User: The target is the acyl carrier protein from Streptomyces.

Target sequence: MSTPAPKFQDRMLQLLAEQLDLDAEELRPEQTFRELGVDSLALVELVVAVENDLDLEFPAELDGVSRESTLGEACSALEALAVPGRTPAGPAGGEARVEG

Starting nanobody, numbered sequentially along the chain: EVQLVESGGGLVQAGGSLRLSCAASGFTVSDHLMTWYRQAPGKEREWVAAIDDDGILYYADSVKGRFTISRDNSKNTVYLQMNSLKPEDTAVYYCNVNIEPSPNTVGLYWGQGTQVTVSS

Predicted starting complex, target first:
């Protein structure tokens, strides 16, 4: 309860390890997503998981993030692209599209 | 320009069925990973189903056996057939495409969503 919050990289690597069913200690920042067998679906899932877990929003185009990125490079890019807490309120405290 | 437009949502009784459509423009749906996500009020967006460029289908455990993803390349459209609907399936459903607009950049594009409401 009183432990410091994990760094962005540590948390992203933990999420990825859980997704791949690996121990977090098996992941190193020098590895690429391609080397780890991360496909397009797995990469989408990771990005959404990071948004959810850290309460962040990312732009559509994730410059510096691809399957060829190292984990460290992608982590730095995502951290730089993230906008914490800036958009969740939206107009009038949230929107839902109403369908007939 | 990449555009995704979801449709087909509505109000349905539990046990009923709906088919959602995701009409795409600005890219060819069979060339990319296409994914359905959903977001219930007060909840986080969660993955539902996907179809990749090889035509391989993926489903979340919570919808497996009830939902079917498909595509019609002649209409550049992806579908989500939802059967045996439960109140827990109530959410806004979003279509997503993964495109690489330039080297070393992944792009994740979302539609505006379509509301599905399942009454008990």
């Amino acid at each position: 309860m009183s432990t410091p919050a994990p760094k962005f990289q540590d948390r992203m690597l933990q999420l990825l390890a859980e997704q791949l069913d690996l121990d977090a200690e098996e992941l190193r920042p020098e590895q690429t997503f391609r080397e780890l067998g991360v496909d397009s679906l797995a990469l989408v899932e990771l990005v959404v998981a990071v948004e959810n877990d850290l309460d962040l929003e990312f732009p559509a185009e994730l410059d510096g993030v691809s399957r060829e990125s190292t984990l460290g490079e992608a982590c730095s890019a995502l951290e730089a692209l993230a906008v914490p807490g800036r958009t969740p309120a939206g107009p009038a405290g949230g929107e839902a599209r109403v369908e007939g | 320009e990449v555009q995704l437009v979801e449709s087909g949502g509505g109000l349905v009784q539990a046990g009923g069925s709906l088919r959602l459509s995701c009409a795409a423009s600005g890219f060819t749906v069979s060339d990319h990973l296409m994914t359905w996500y959903r977001q219930a009020p007060g909840k986080e967006r969660e993955w539902v189903a996907a179809i990749d460029d090889d035509g391989i289908l993926y489903y979340a455990d919570s919808v497996k056996g009830r939902f079917t993803i498909s595509r019609d390349n002649s209409k550049n459209t992806v579908y989500l057939q939802m059967n045996s609907l439960k109140p827990e399936d109530t959410a806004v459903y979003y279509c997503n495409v993964n495109i690489e607009p330039s080297p070393n950049t992944v792009g994740l594009y979302w539609g505006q969503g379509t509301q599905v409401t399942v009454s008990s």

Expert: All structures and outcomes here are computed rather than measured, so every statement about binding is a prediction from a modeled interface.

User: The first trial is L108I, in the binder's CDR3. What happens?

Expert: Predicted binding is weaker, so the starting design remains the template. L108 rests against the target's V44 and V47 and forms a backbone hydrogen bond with its A60. Isoleucine keeps all of this and also reaches the target's L62, while the binder's N98 gains a hydrogen bond to the backbone of target S40. These contacts don't explain the drop, though a side chain that branches closer to the backbone may fit less comfortably here.

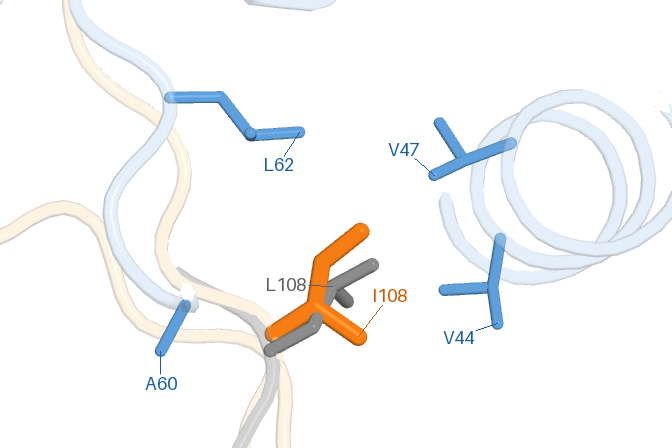
L108I beside target V44, V47, A60 and L62, with the old side chain gray, the new one orange and target residues blue. These views use one predicted model apiece and draw its polar contacts as dashes; a bond that most other predictions lack is treated as absent in the text.

User: What about L108G together with its neighbor, Y109L?

Expert: The pair ranks far lower and is dropped. In the template, L108 covers the target's V44 and V47, while Y109 lies against its A60 and hydrogen-bonds to its E61. The variant cannot be placed on the target with confidence, so there are no new contacts to compare. Glycine removes a hydrophobic side chain and leucine lacks tyrosine's hydroxyl; either loss could matter.

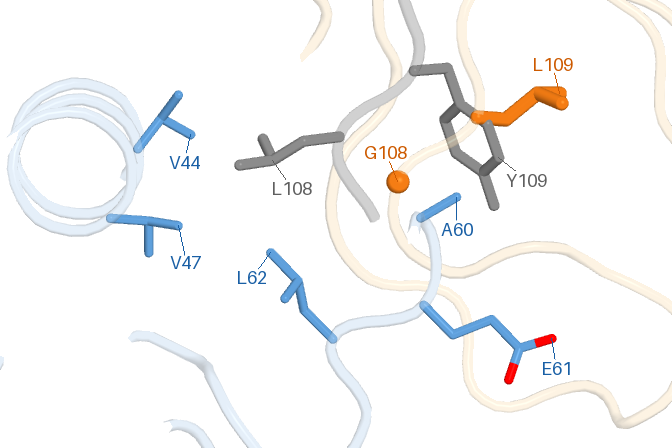
L108G and Y109L with target V44, V47, A60, E61 and L62.

User: How do N104T and V106I fare, both in CDR3?

Expert: Together they are computed to be favorable, and both enter the template. T104 makes the same backbone hydrogen bonds to the target's G64 and V65 as asparagine. I106 keeps valine's packing and backbone bonds with target L62 and V65, and extends to L43 and S66. The binder's P103 also gains a backbone hydrogen bond to target S66. Fuller coverage of a hydrophobic patch is a plausible reason, but neither substitution can be credited alone.

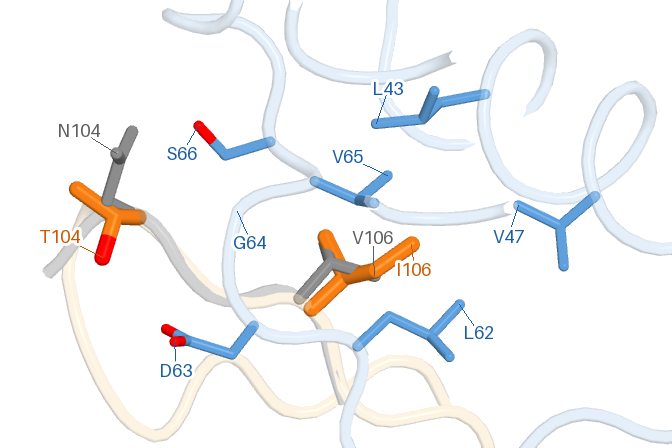
V106I and N104T with target L43, V47, L62, D63, G64, V65 and S66.

User: What does P103L do in the same loop?

Expert: It ranks about level with the template, which keeps proline. Both residues hydrogen-bond to the target's S66 through the backbone, and leucine adds no packing. The side chain here seems to contribute little.

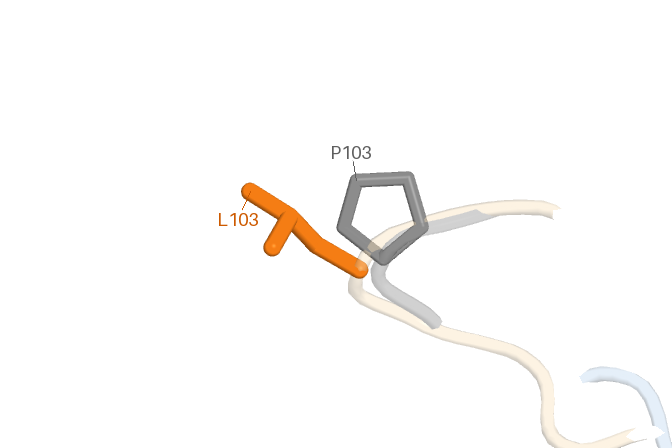
Close-up of P103L, with no target residue near enough to be drawn.

User: And Y58K, over in CDR2?

Expert: Predicted binding is stronger, and K58 joins the template. Tyrosine leans on the target's L41. Lysine preserves that contact and adds a salt bridge to the target's D39. Its long hydrocarbon stem and charged tip probably suit a spot where a hydrophobic residue lies close to an acidic one.

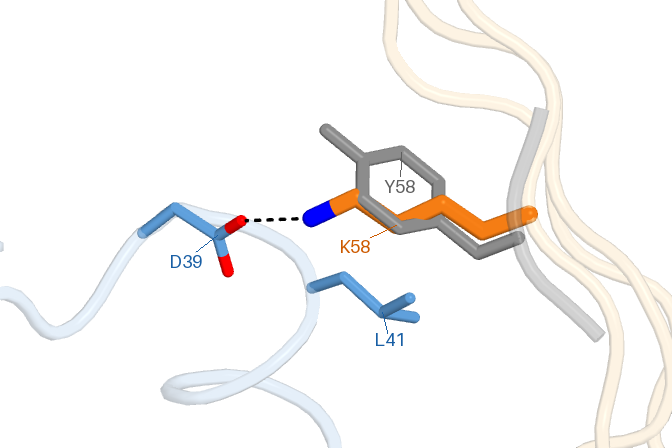
Y58K with target D39 and L41.

User: What comes of E100K, a charge reversal in CDR3?

Expert: The ranking is essentially unchanged, so E100 stays. Glutamate only grazes the target's S40, whereas lysine hydrogen-bonds to it. A bond at the edge of the interface competes with water, which may be why it brings no clear gain.

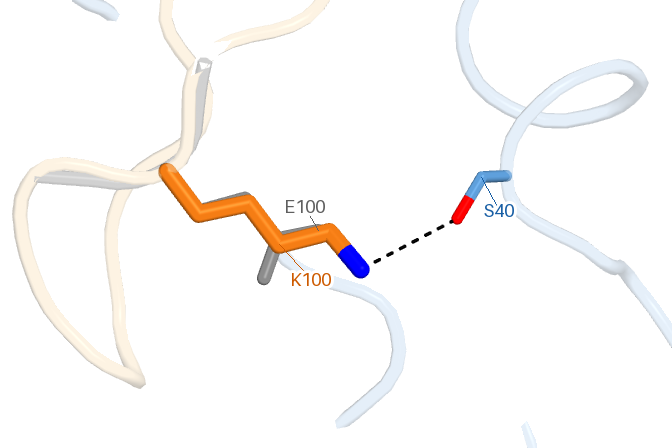
E100K with target S40.

User: How does I106L compare with the template?

Expert: Predicted binding is about the same, and isoleucine is retained. Leucine touches the same target residues, L43, L62 and V65, and keeps the backbone bonds to L62 and V65. This patch appears to accept either shape of medium-sized aliphatic side chain.

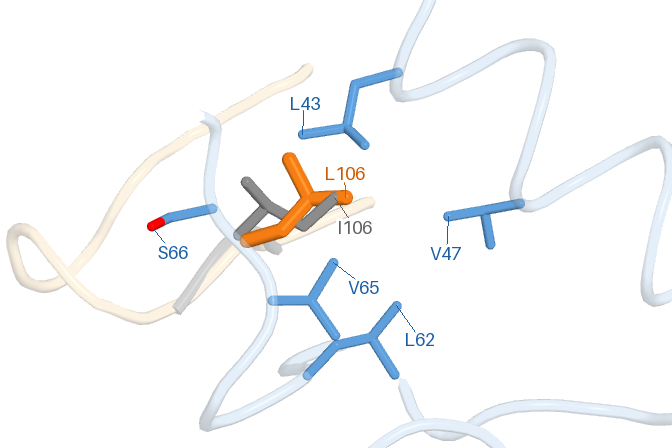
I106L with target L43, V47, L62, V65 and S66.

User: What is the result of T35K, in CDR1?

Expert: It is computed to be strongly unfavorable and is left out. Threonine makes only marginal contact with the target's L41. Lysine presses against target L41 and V44 and forms a salt bridge with E45, which also gains a hydrogen bond from the binder's Y37. However, Y37 loses its contact with target V44, and the binder's W47 and A50 lose theirs with L41. The long, charged side chain probably disrupts hydrophobic packing that is worth more than the new polar bonds.

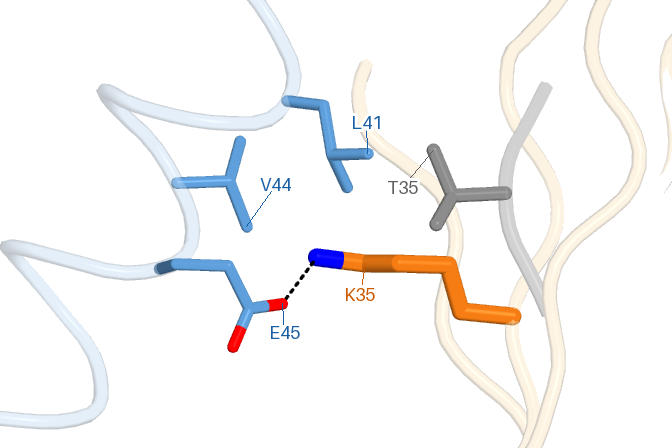
T35K with target L41, V44 and E45.

User: Suppose L33F in CDR1 is combined with T105S in CDR3.

Expert: That design ranks far lower, and neither substitution is kept. F33 contacts the target's S40 and L41, as leucine does, but the binder's A50 loses touch with L41. S105 keeps threonine's hydrogen bond to target D63 while giving up its packing against E61, L62 and D63. The bulky ring may disturb the fit around L41, the missing methyl group may loosen the loop's fit, or both.

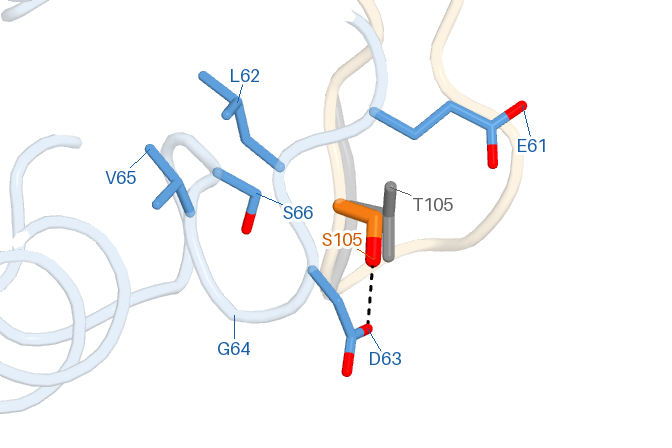
T105S with target E61, L62, D63, G64, V65 and S66.

User: What about L33A with N96H, at the base of CDR3?

Expert: Predicted binding is much weaker, so the template stands. Alanine gives up leucine's hold on the target's S40 and L41 and makes no stable contact of its own. H96 settles against target V44, which asparagine only brushes, and the binder's L108 picks up target L62. Uncovering L41 could be the cost, but so could fitting a larger polar ring beside V44; this trial cannot separate them.

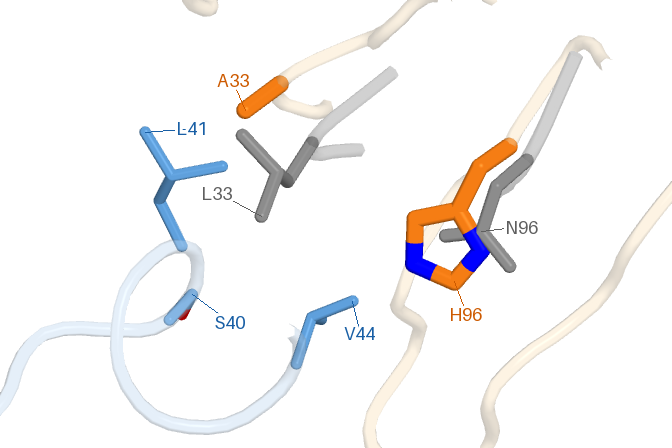
L33A and N96H with target S40, L41 and V44.

User: Back in CDR3, how does T104Q do?

Expert: It is computed to be roughly neutral, and T104 remains. Glutamine makes the same backbone hydrogen bonds to the target's G64 and V65 as threonine and the original asparagine. This position seems to work mainly through its main chain.

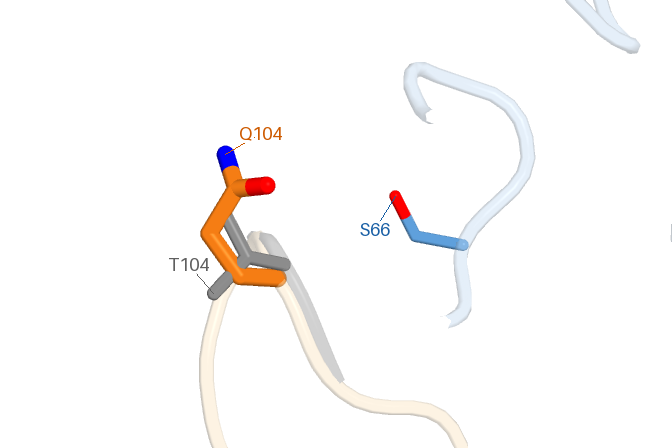
T104Q with target S66.

User: What does N98M do, also in CDR3?

Expert: The design ranks higher and becomes the template. Asparagine lies against the target's V44. Methionine spans both V44 and S40, and the binder's I106 regains a contact with target S66, last seen when isoleucine was introduced. A flexible, nonpolar side chain likely suits this largely hydrophobic face of the helix better than an amide, which needs hydrogen-bond partners when buried.

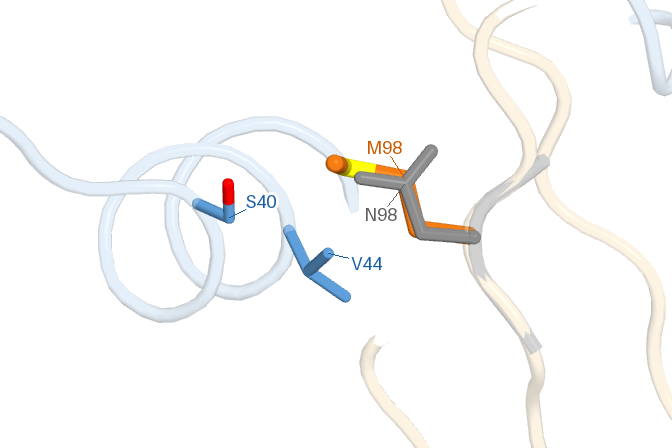
N98M with target S40 and V44.

User: And the adjacent CDR3 substitutions I106F and G107E?

Expert: The combination is computed to be very unfavorable and is set aside. F106 still touches the target's L62 and V65, but loses isoleucine's contacts with L43 and S66 and the backbone bond to V65. Glycine at 107 skims target A60 and E61, whereas glutamate sits against E61, bringing like charges together. The binder's Y109 also loses its hydrogen bond to E61. An oversized ring and charge repulsion are both plausible causes.

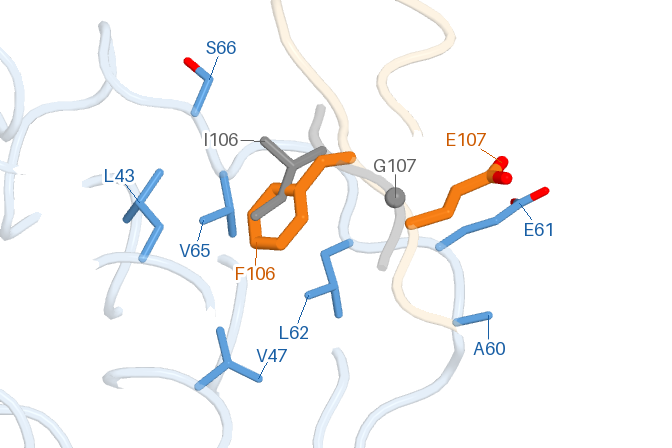
I106F and G107E with target L43, V47, A60, E61, L62, V65 and S66.

User: How does L33I fare in CDR1?

Expert: Predicted binding is weaker, so leucine stays. L33 sits snugly against the target's S40 and L41, while isoleucine hardly reaches them. The two side chains are the same size, which suggests that shape matters here. That also fits the paired trials containing phenylalanine and alanine, although those do not isolate this position.

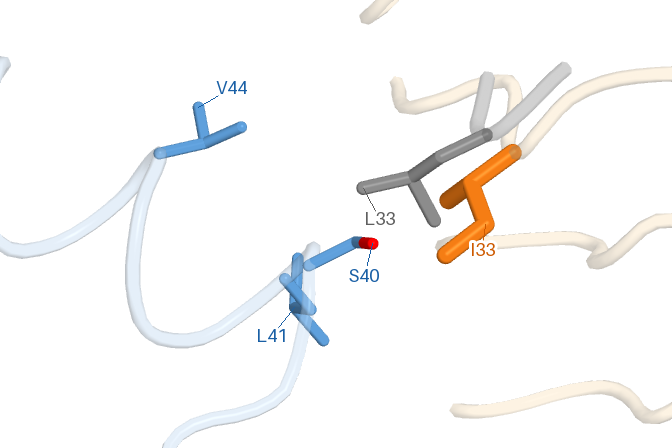
L33I with target S40, L41 and V44.

User: What happens with E100T in CDR3?

Expert: It ranks about the same, leaving the template unchanged. Glutamate's faint contact with the target's S40 disappears, and threonine finds no lasting replacement. With glutamate, lysine and threonine all ranking alike, this position appears peripheral.

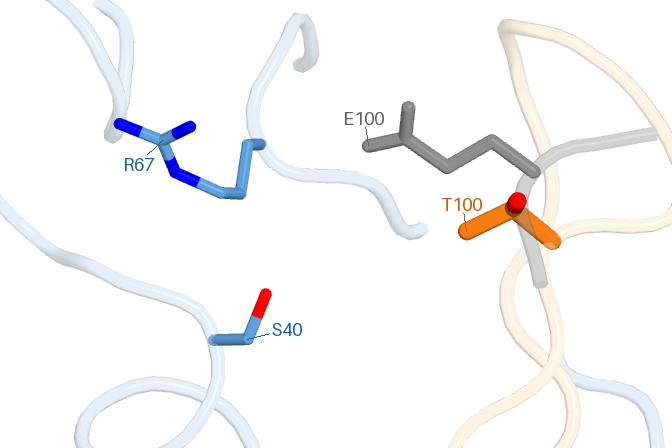
E100T with target S40 and R67.

User: And P101L, next along the loop?

Expert: Predicted binding hardly moves, and proline is kept. In the template, P101 only brushes the target's E61. Leucine makes fuller contact with it, but the binder's Y109 loses its hydrogen bond to that same glutamate. The gain and the loss may cancel.

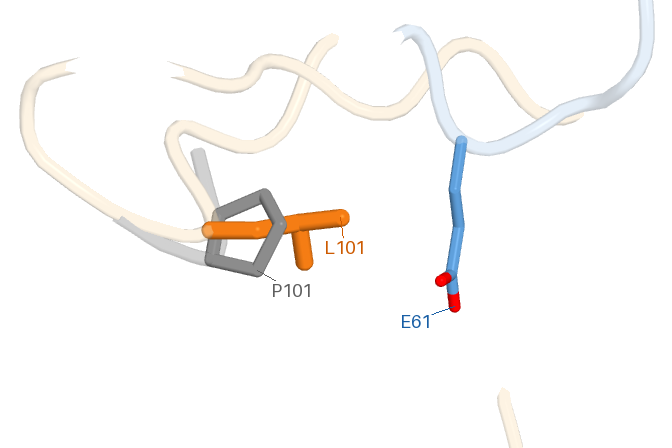
P101L with target E61.

User: Which design is best overall, and what does this target want from a binder?

Expert: The best is the template carrying Y58K, N98M, N104T and V106I. It ranks far higher than the starting design, and its modeled interface is confident.

Final sequence: EVQLVESGGGLVQAGGSLRLSCAASGFTVSDHLMTWYRQAPGKEREWVAAIDDDGILKYADSVKGRFTISRDNSKNTVYLQMNSLKPEDTAVYYCNVMIEPSPTTIGLYWGQGTQVTVSS

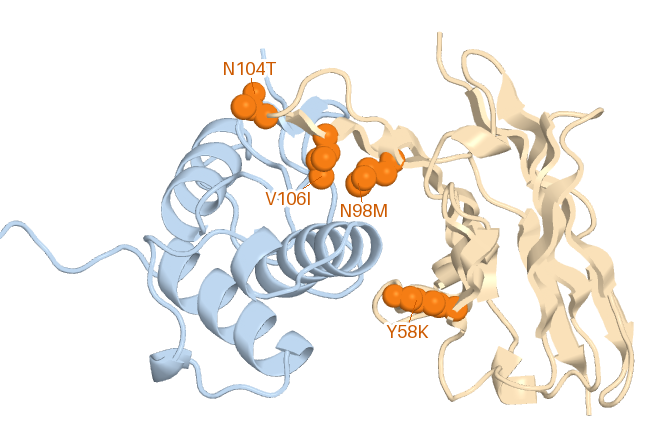
The whole final complex, with the target pale blue, the binder pale orange and side chains that differ from the start shown as orange spheres.

The predictions favor close, mostly nonpolar coverage of the target's helix from S40 to V48. The binder's L33, W47 and A50 surround target L41, while its Y37, M98, L108 and W110 cover V44, V47 and V48. Leucine is preferred over isoleucine at binder positions 33 and 108, and methionine over asparagine at 98. Lysine is favored at 58, where it reaches target D39 without giving up L41.

They also favor a CDR3 that follows the target's A60 to S66 stretch, held by backbone hydrogen bonds from binder positions 103, 104, 106 and 108. Position 106 takes isoleucine or leucine against target L43, L62 and V65. The binder's T105 and Y109 supply hydrogen bonds to target D63 and E61, though neither is tested alone. Binder positions 100, 101, 103 and 104 tolerate the side chains tried.

The predictions argue against lysine at binder position 35, where a new salt bridge comes with lost hydrophobic packing. On the less certain evidence of paired substitutions, they also discourage aromatic rings at 33 or 106, shrinking 33, 105 or 108, and an acidic residue at 107 beside the target's E61.